Scientist: An arginine on one helix marks this site on a helix-turn-helix protein from Clostridium magnum. The target sequence is: MIENNLKKYRKRLSITQQMIANELGVTKQYISKIERGEDTPNIDLCYRIKKYFENSAFEKSNGTQCINLKIEDLFYETNDVDIMNI

The starting binder is a nanobody, numbered sequentially rather than by an antibody scheme: EVQLVESGGGVVQPGGSLRLSCAASGSGGNYLVMAWYRQAPGKQRELVALIFNSGSTESADSVKGRFTISRVNAKDTVYLQMNSLRPEDTALYYCYMLRIVRGEFVDYWGQGTLVTVSS

How does it meet that arginine?

Colleague: The target's R12 forms a salt bridge with the binder's D107 and lies against L98 and F105, all in CDR3. The binder's CDR1 and CDR2 gather around target K60 and the loop that follows. These structures, and every verdict on whether binding rises, falls or holds, are computed rather than measured.

Scientist: Hypothetically, would L32F in CDR1 make this binder worse or better?

Colleague: Neither, by prediction, so the starting design stays the reference. The leucine rests on target A57, K60 and S61, and its backbone hydrogen-bonds to Q65. Phenylalanine keeps A57 and K60, gives up the others and reaches target L13. The position seems to have room for a larger hydrophobic side chain.

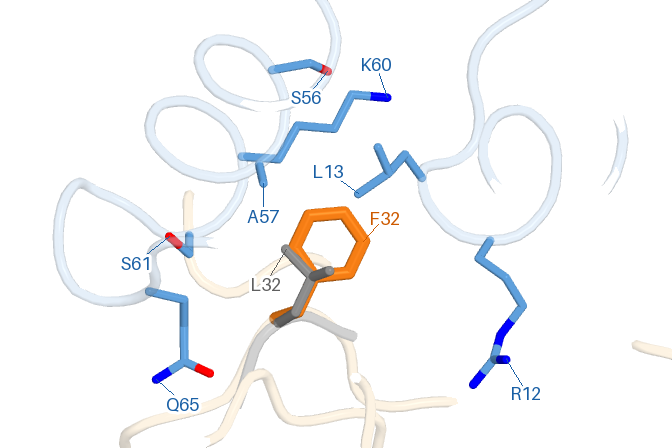
L32F is shown near target L13, A57 and K60, with the old side chain gray, the new one orange and target residues blue. These views use one predicted model apiece and draw its polar contacts as dashes; the text goes by what most predictions agree on, which may be fewer bonds.

Scientist: I'd welcome your opinion on whether L32P pushes affinity up or down.

Colleague: Far down, in the prediction. No reliable bound arrangement emerges, so contacts can't explain it. Proline restricts the backbone and lacks an amide hydrogen, which might disturb the way CDR1 meets target Q65.

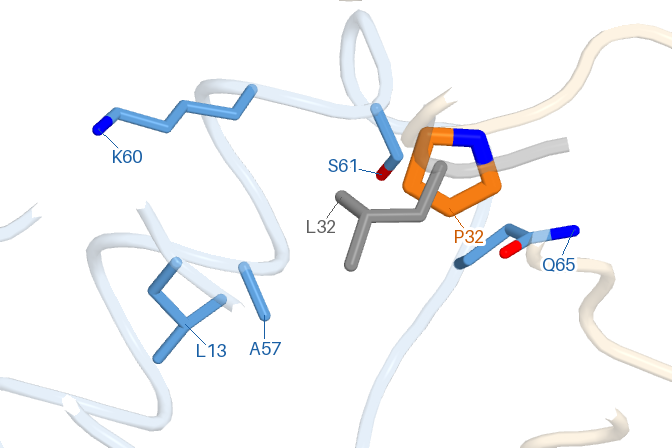
L32P is laid onto the earlier design's pose, beside target A57, K60, S61 and Q65.

Scientist: Should I expect F105T in CDR3 to leave binding intact, or change it?

Colleague: Expect a change for the worse. The phenylalanine spans target Y9, R12 and I67, whereas threonine reaches only I67. A small polar side chain probably cannot cover the surface that the ring does.

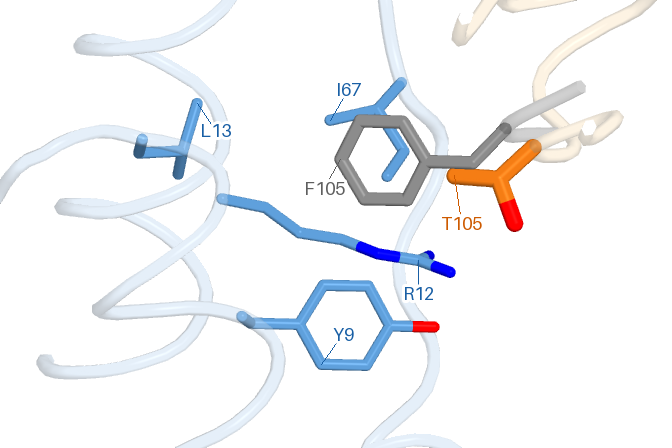
F105T is shown with target Y9, R12, L13 and I67.

Scientist: Up, down, or flat: binding after F52Y in CDR2?

Colleague: Down, as modelled. The phenylalanine sits against target L13, S14 and K60. Tyrosine adds only a hydroxyl, which may be hard to accommodate there, but this candidate can't be placed with confidence, so the cause remains open.

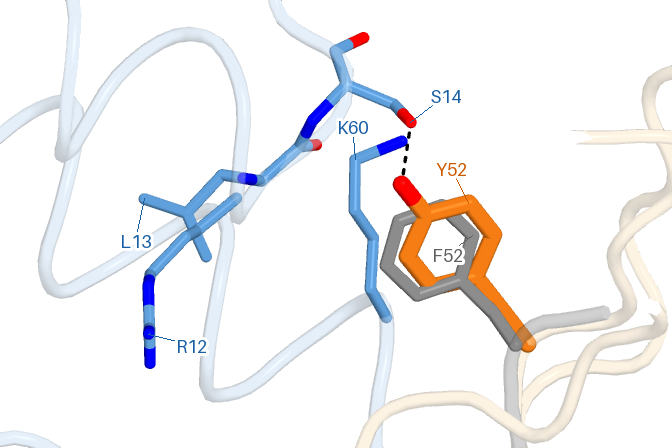
F52Y is shown with target L13, S14 and K60.

Scientist: We are deciding which designs to keep, so should the N30T candidate bind worse than the reference?

Colleague: No, it is predicted to bind better, and it becomes the reference. In CDR1, the asparagine only grazes target Q65, while threonine settles against target T64. Its branched, methyl-bearing side chain may fit this loop more snugly. Elsewhere, target L13 passes from binder F52 to F105, and binder E58 loses its hydrogen bond to target S14.

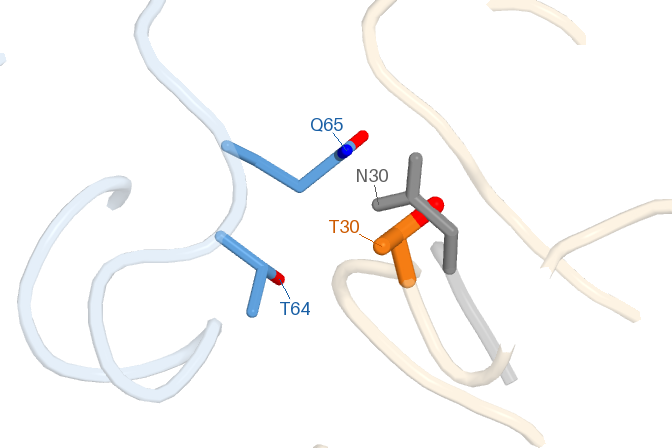
N30T is shown with target T64 and Q65.

Scientist: Would L98E in CDR3 make binding worse or better?

Colleague: Worse, the prediction says. The leucine lies against target R12, and glutamate keeps that contact while adding a salt bridge, so the contacts alone don't explain the loss. Perhaps stripping water from a carboxylate costs more than the bridge repays, especially with binder D107 already paired to that arginine.

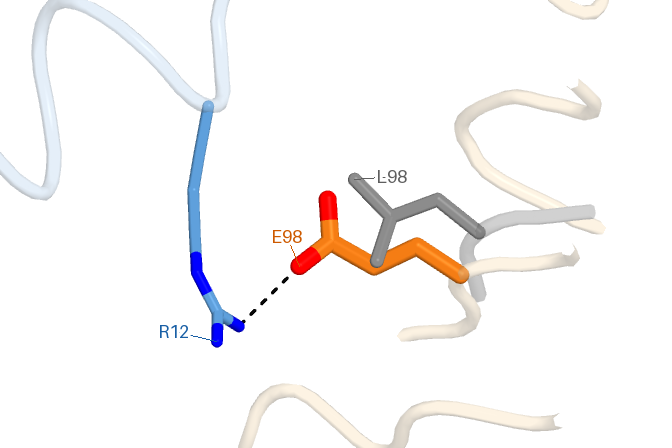
L98E is shown with target R12.

Scientist: In your opinion, do V33K and L98E together push affinity up or down?

Colleague: Up, as computed, and both mutations join N30T in the reference. The CDR1 valine has no lasting target contact, but lysine hydrogen-bonds to the backbone of target R12, while binder E98 again bridges to its side chain. Binder Y31 and N53 also gain hydrogen bonds, to target T64 and S61 respectively. Since L98E alone does worse, adding the lysine makes the difference, possibly by balancing the new negative charge. Whether the lysine needs the glutamate is unknown.

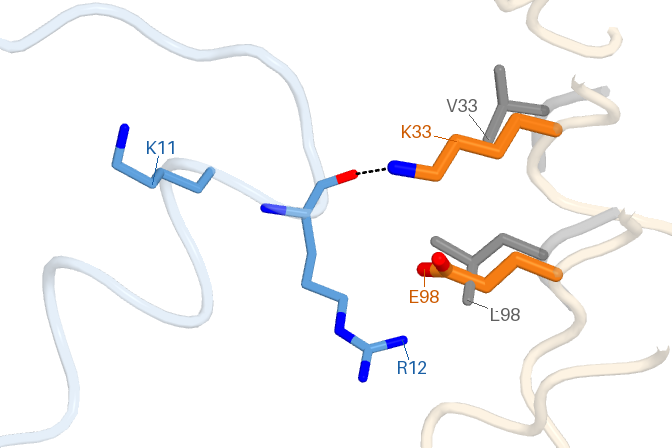
V33K and L98E are shown with target K11 and R12.

Scientist: Should R102G in CDR3 leave binding intact, or change it?

Colleague: Predicted binding stays about intact. Neither arginine nor glycine makes a steady contact with the target, which probably explains why so drastic a swap matters so little. The reference keeps R102.

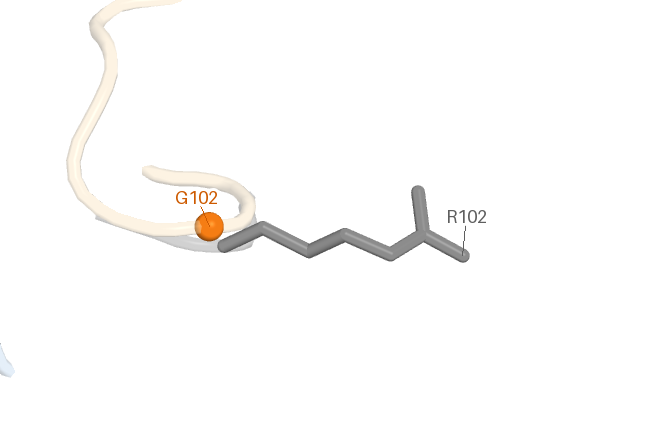
R102G is shown with no target residue close enough to be drawn.

Scientist: Up, down, or flat after N53E in CDR2?

Colleague: Down, by prediction. The asparagine nestles against target S61 and N62 and hydrogen-bonds to T64 and to the backbones of K60 and S61. Glutamate keeps the K60 bond and finds the N62 backbone, but loses the bonds to S61 and T64. This turn may prefer a neutral amide, which both donates and accepts hydrogen bonds.

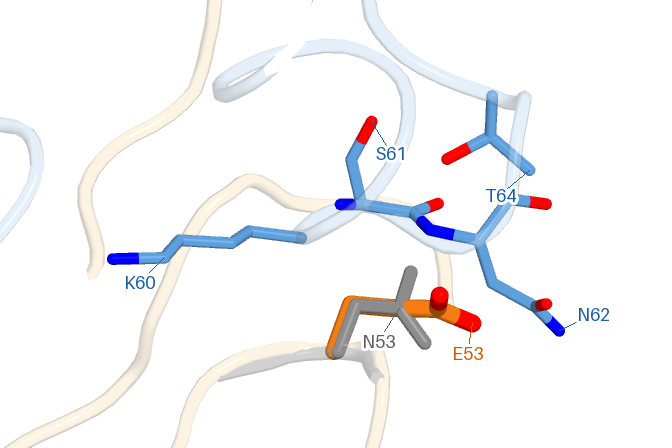
N53E is shown with target K60, S61, N62 and T64.

Scientist: Should the candidate with F52A and I100L bind worse than the reference?

Colleague: Yes, it is predicted to be worse. Alanine gives up the ring's contacts with target L13 and S14 and scarcely reaches K60. In CDR3, leucine preserves the isoleucine's contacts with target Q65 and I67. That points toward the missing ring, though the two mutations can't be separated here.

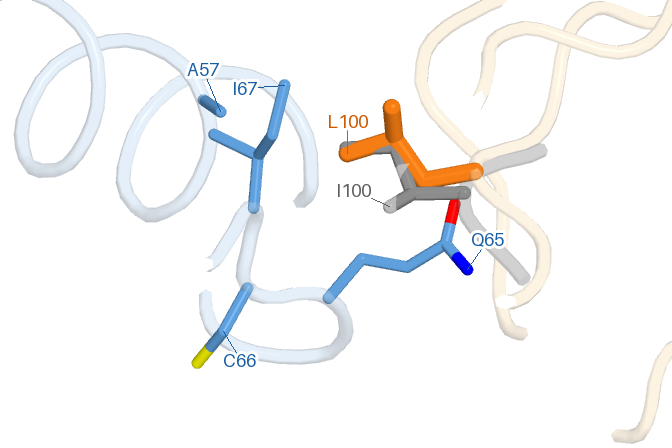
I100L is shown with target Q65, C66 and I67.

Scientist: Hypothetically, would F52D alone make the binder worse or better?

Colleague: Worse, as modelled. Aspartate still touches target K60 but leaves L13 and S14, and the neighbouring binder residues N53 and S54 lose hydrogen bonds. An acid near a lysine sounds attractive, yet no salt bridge appears. The patch seems better served by a nonpolar ring.

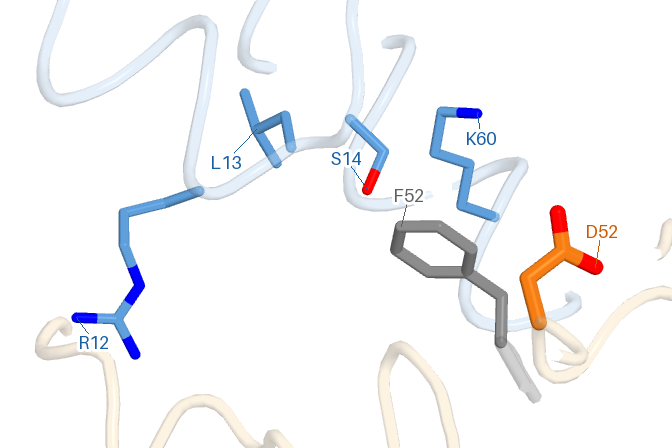
F52D is shown with target L13, S14 and K60.

Scientist: What is your view on N53T: does affinity go up or down?

Colleague: Down, in the prediction. Threonine stays against target S61 and N62 and makes a backbone hydrogen bond to N62, but lacks the asparagine's bonds to K60, S61 and T64. As with glutamate, binder Y31 also loses its bond to target T64. Polarity alone seems insufficient without the amide's reach and geometry.

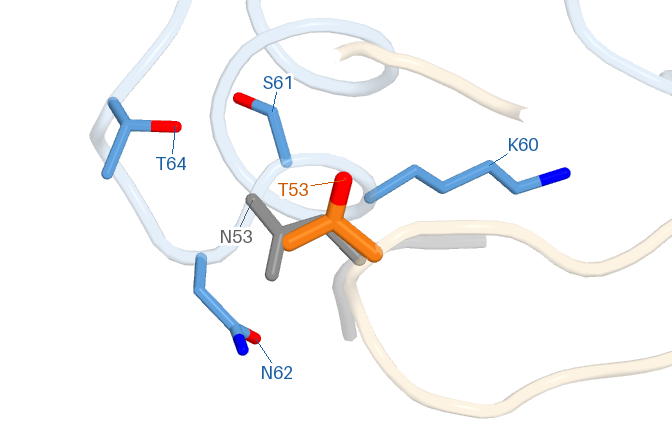
N53T is shown with target K60, S61, N62 and T64.

Scientist: Should I expect G103N in CDR3 to preserve binding, or change it?

Colleague: Expect a change for the better, and this candidate becomes the reference. The glycine only brushes target I67, whereas asparagine rests on target N68 and hydrogen-bonds to its backbone, plausibly anchoring this part of CDR3. Among other shifts, binder K33 gains a hydrogen bond to target S14, and target L13 meets binder F105 instead of L32 and F52.

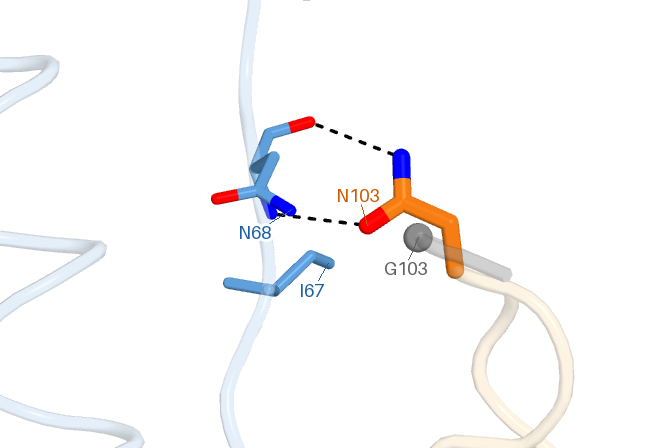
G103N is shown with target I67 and N68.

Scientist: Up, down, or flat: binding after D107E?

Colleague: Flat, as computed, so the reference keeps D107. Either acid forms the salt bridge with target R12. Contacts elsewhere reshuffle, but at this position the charge appears to matter more than the side chain's length.

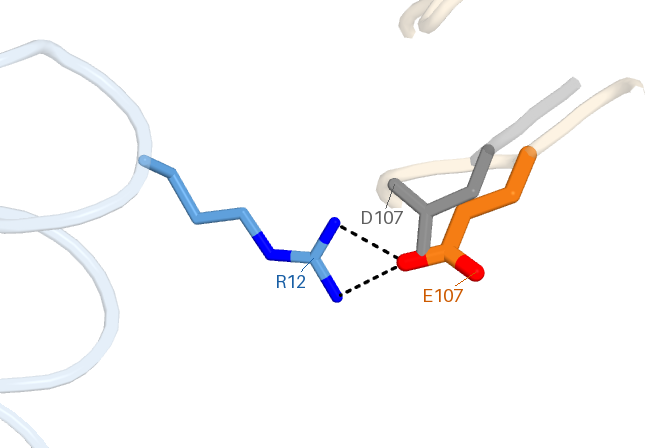
D107E is shown with target R12.

Scientist: In choosing what to keep, should I expect L32E to bind worse than the reference?

Colleague: Yes, predicted binding is worse. Glutamate holds on to target A57 and makes a backbone hydrogen bond to Q65, but loses the leucine's packing against K60 and S61. Given that phenylalanine was tolerated, this spot probably favors a hydrophobic group lying along the lysine's carbon chain over a charge to match its tip.

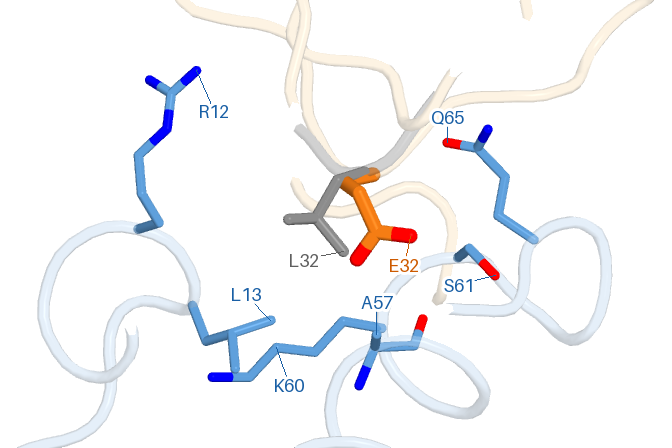
L32E is shown with target A57, K60, S61 and Q65.

Scientist: Would F105Q make this binder worse at binding the target, or better?

Colleague: Much worse, by prediction. In the reference, the ring covers target Y9, R12, L13 and I67. Glutamine retains only R12, adding a hydrogen bond to it, and binder D107 loses its salt bridge there. As with threonine, a polar side chain seems a poor substitute for broad hydrophobic cover.

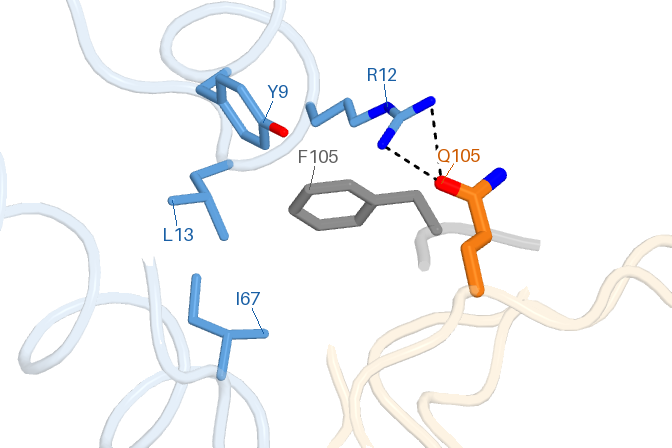
F105Q is shown with target Y9, R12, L13 and I67.

Scientist: I'd welcome your reading of T30G with F52R: affinity up or down?

Colleague: Sharply down, as modelled. Glycine leaves only a glancing contact where threonine sat on target T64. Arginine hydrogen-bonds to target S14 but abandons K60, whose positive charge may repel it, and binder L32 also comes away from target K60 and S61. Either mutation could contribute, and their shares are unknown.

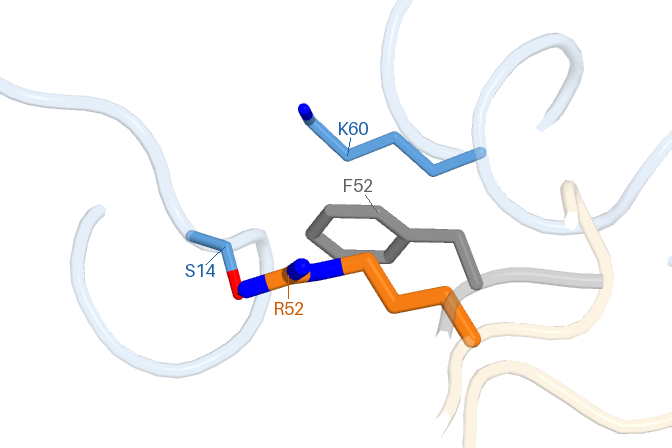
F52R is shown with target S14 and K60.

Scientist: Should I100R leave binding intact, or change it?

Colleague: The predicted change is much for the worse. The isoleucine lies along target Q65, C66 and I67. Arginine keeps the backbone hydrogen bond to Q65 but packs only against I67. A long, charged side chain is probably ill suited to a spot that a compact hydrophobic one fills.

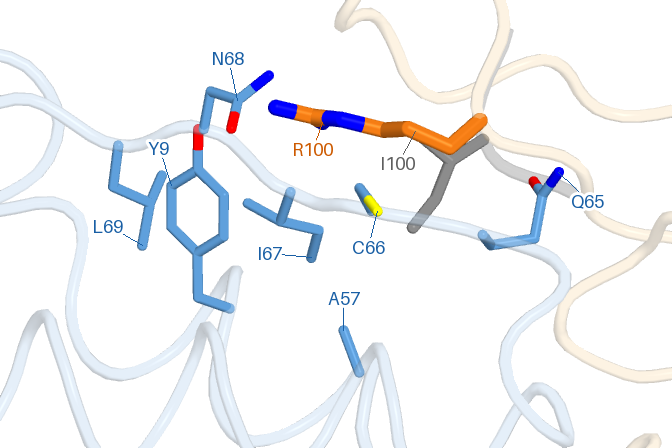
I100R is shown with target Q65, C66, I67 and their neighbours.

Scientist: Up, down, or flat after N103S with F105L?

Colleague: Down, in the prediction. Serine keeps the hydrogen bond to the backbone of target N68 but no longer rests against that residue. Leucine keeps target Y9 and R12 but misses L13 and I67. Both smaller side chains give up packing, so neither can be singled out.

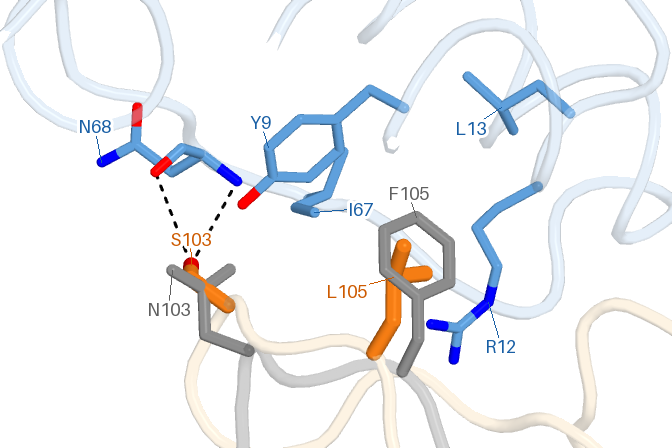
N103S and F105L are shown with target Y9, R12, L13, I67 and N68.

Scientist: Which design comes out best overall?

Colleague: The one carrying N30T, V33K, L98E and G103N. It is predicted to bind far better than the starting design, and its interface is modelled with confidence. Its sequence is: EVQLVESGGGVVQPGGSLRLSCAASGSGGTYLKMAWYRQAPGKQRELVALIFNSGSTESADSVKGRFTISRVNAKDTVYLQMNSLRPEDTALYYCYMERIVRNEFVDYWGQGTLVTVSS

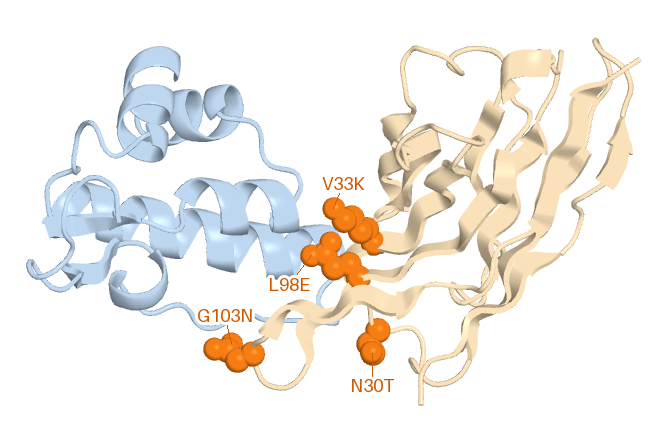
The whole final complex is shown with the target pale blue, the binder pale orange and the side chains that differ from the start as orange spheres.

Scientist: So what does this target want from a binder?

Colleague: The predictions favor hydrophobic side chains at the heart of the interface. On the binder, that means phenylalanine at 105 over target Y9, R12, L13 and I67, isoleucine at 100 along target Q65 to I67, and phenylalanine at 52 with leucine or phenylalanine at 32 against target K60.

Around these, they favor closely fitted neutral polar residues facing the target's loop: threonine at binder position 30 against T64, asparagine at 53 for the turn from K60 to T64, and asparagine at 103 for N68. Target R12 is suited by either acid at binder position 107, and by glutamate at 98 when lysine at 33 accompanies it. Binder position 102 appears to contribute little.

They argue against proline or glutamate at 32, tyrosine or aspartate at 52, glutamate or threonine at 53, glutamate at 98 on its own, arginine at 100 and polar replacements at 105. Even beside the target's charged residues, the predictions favor keeping hydrophobic packing over trading it for a charge or a hydrogen bond alone.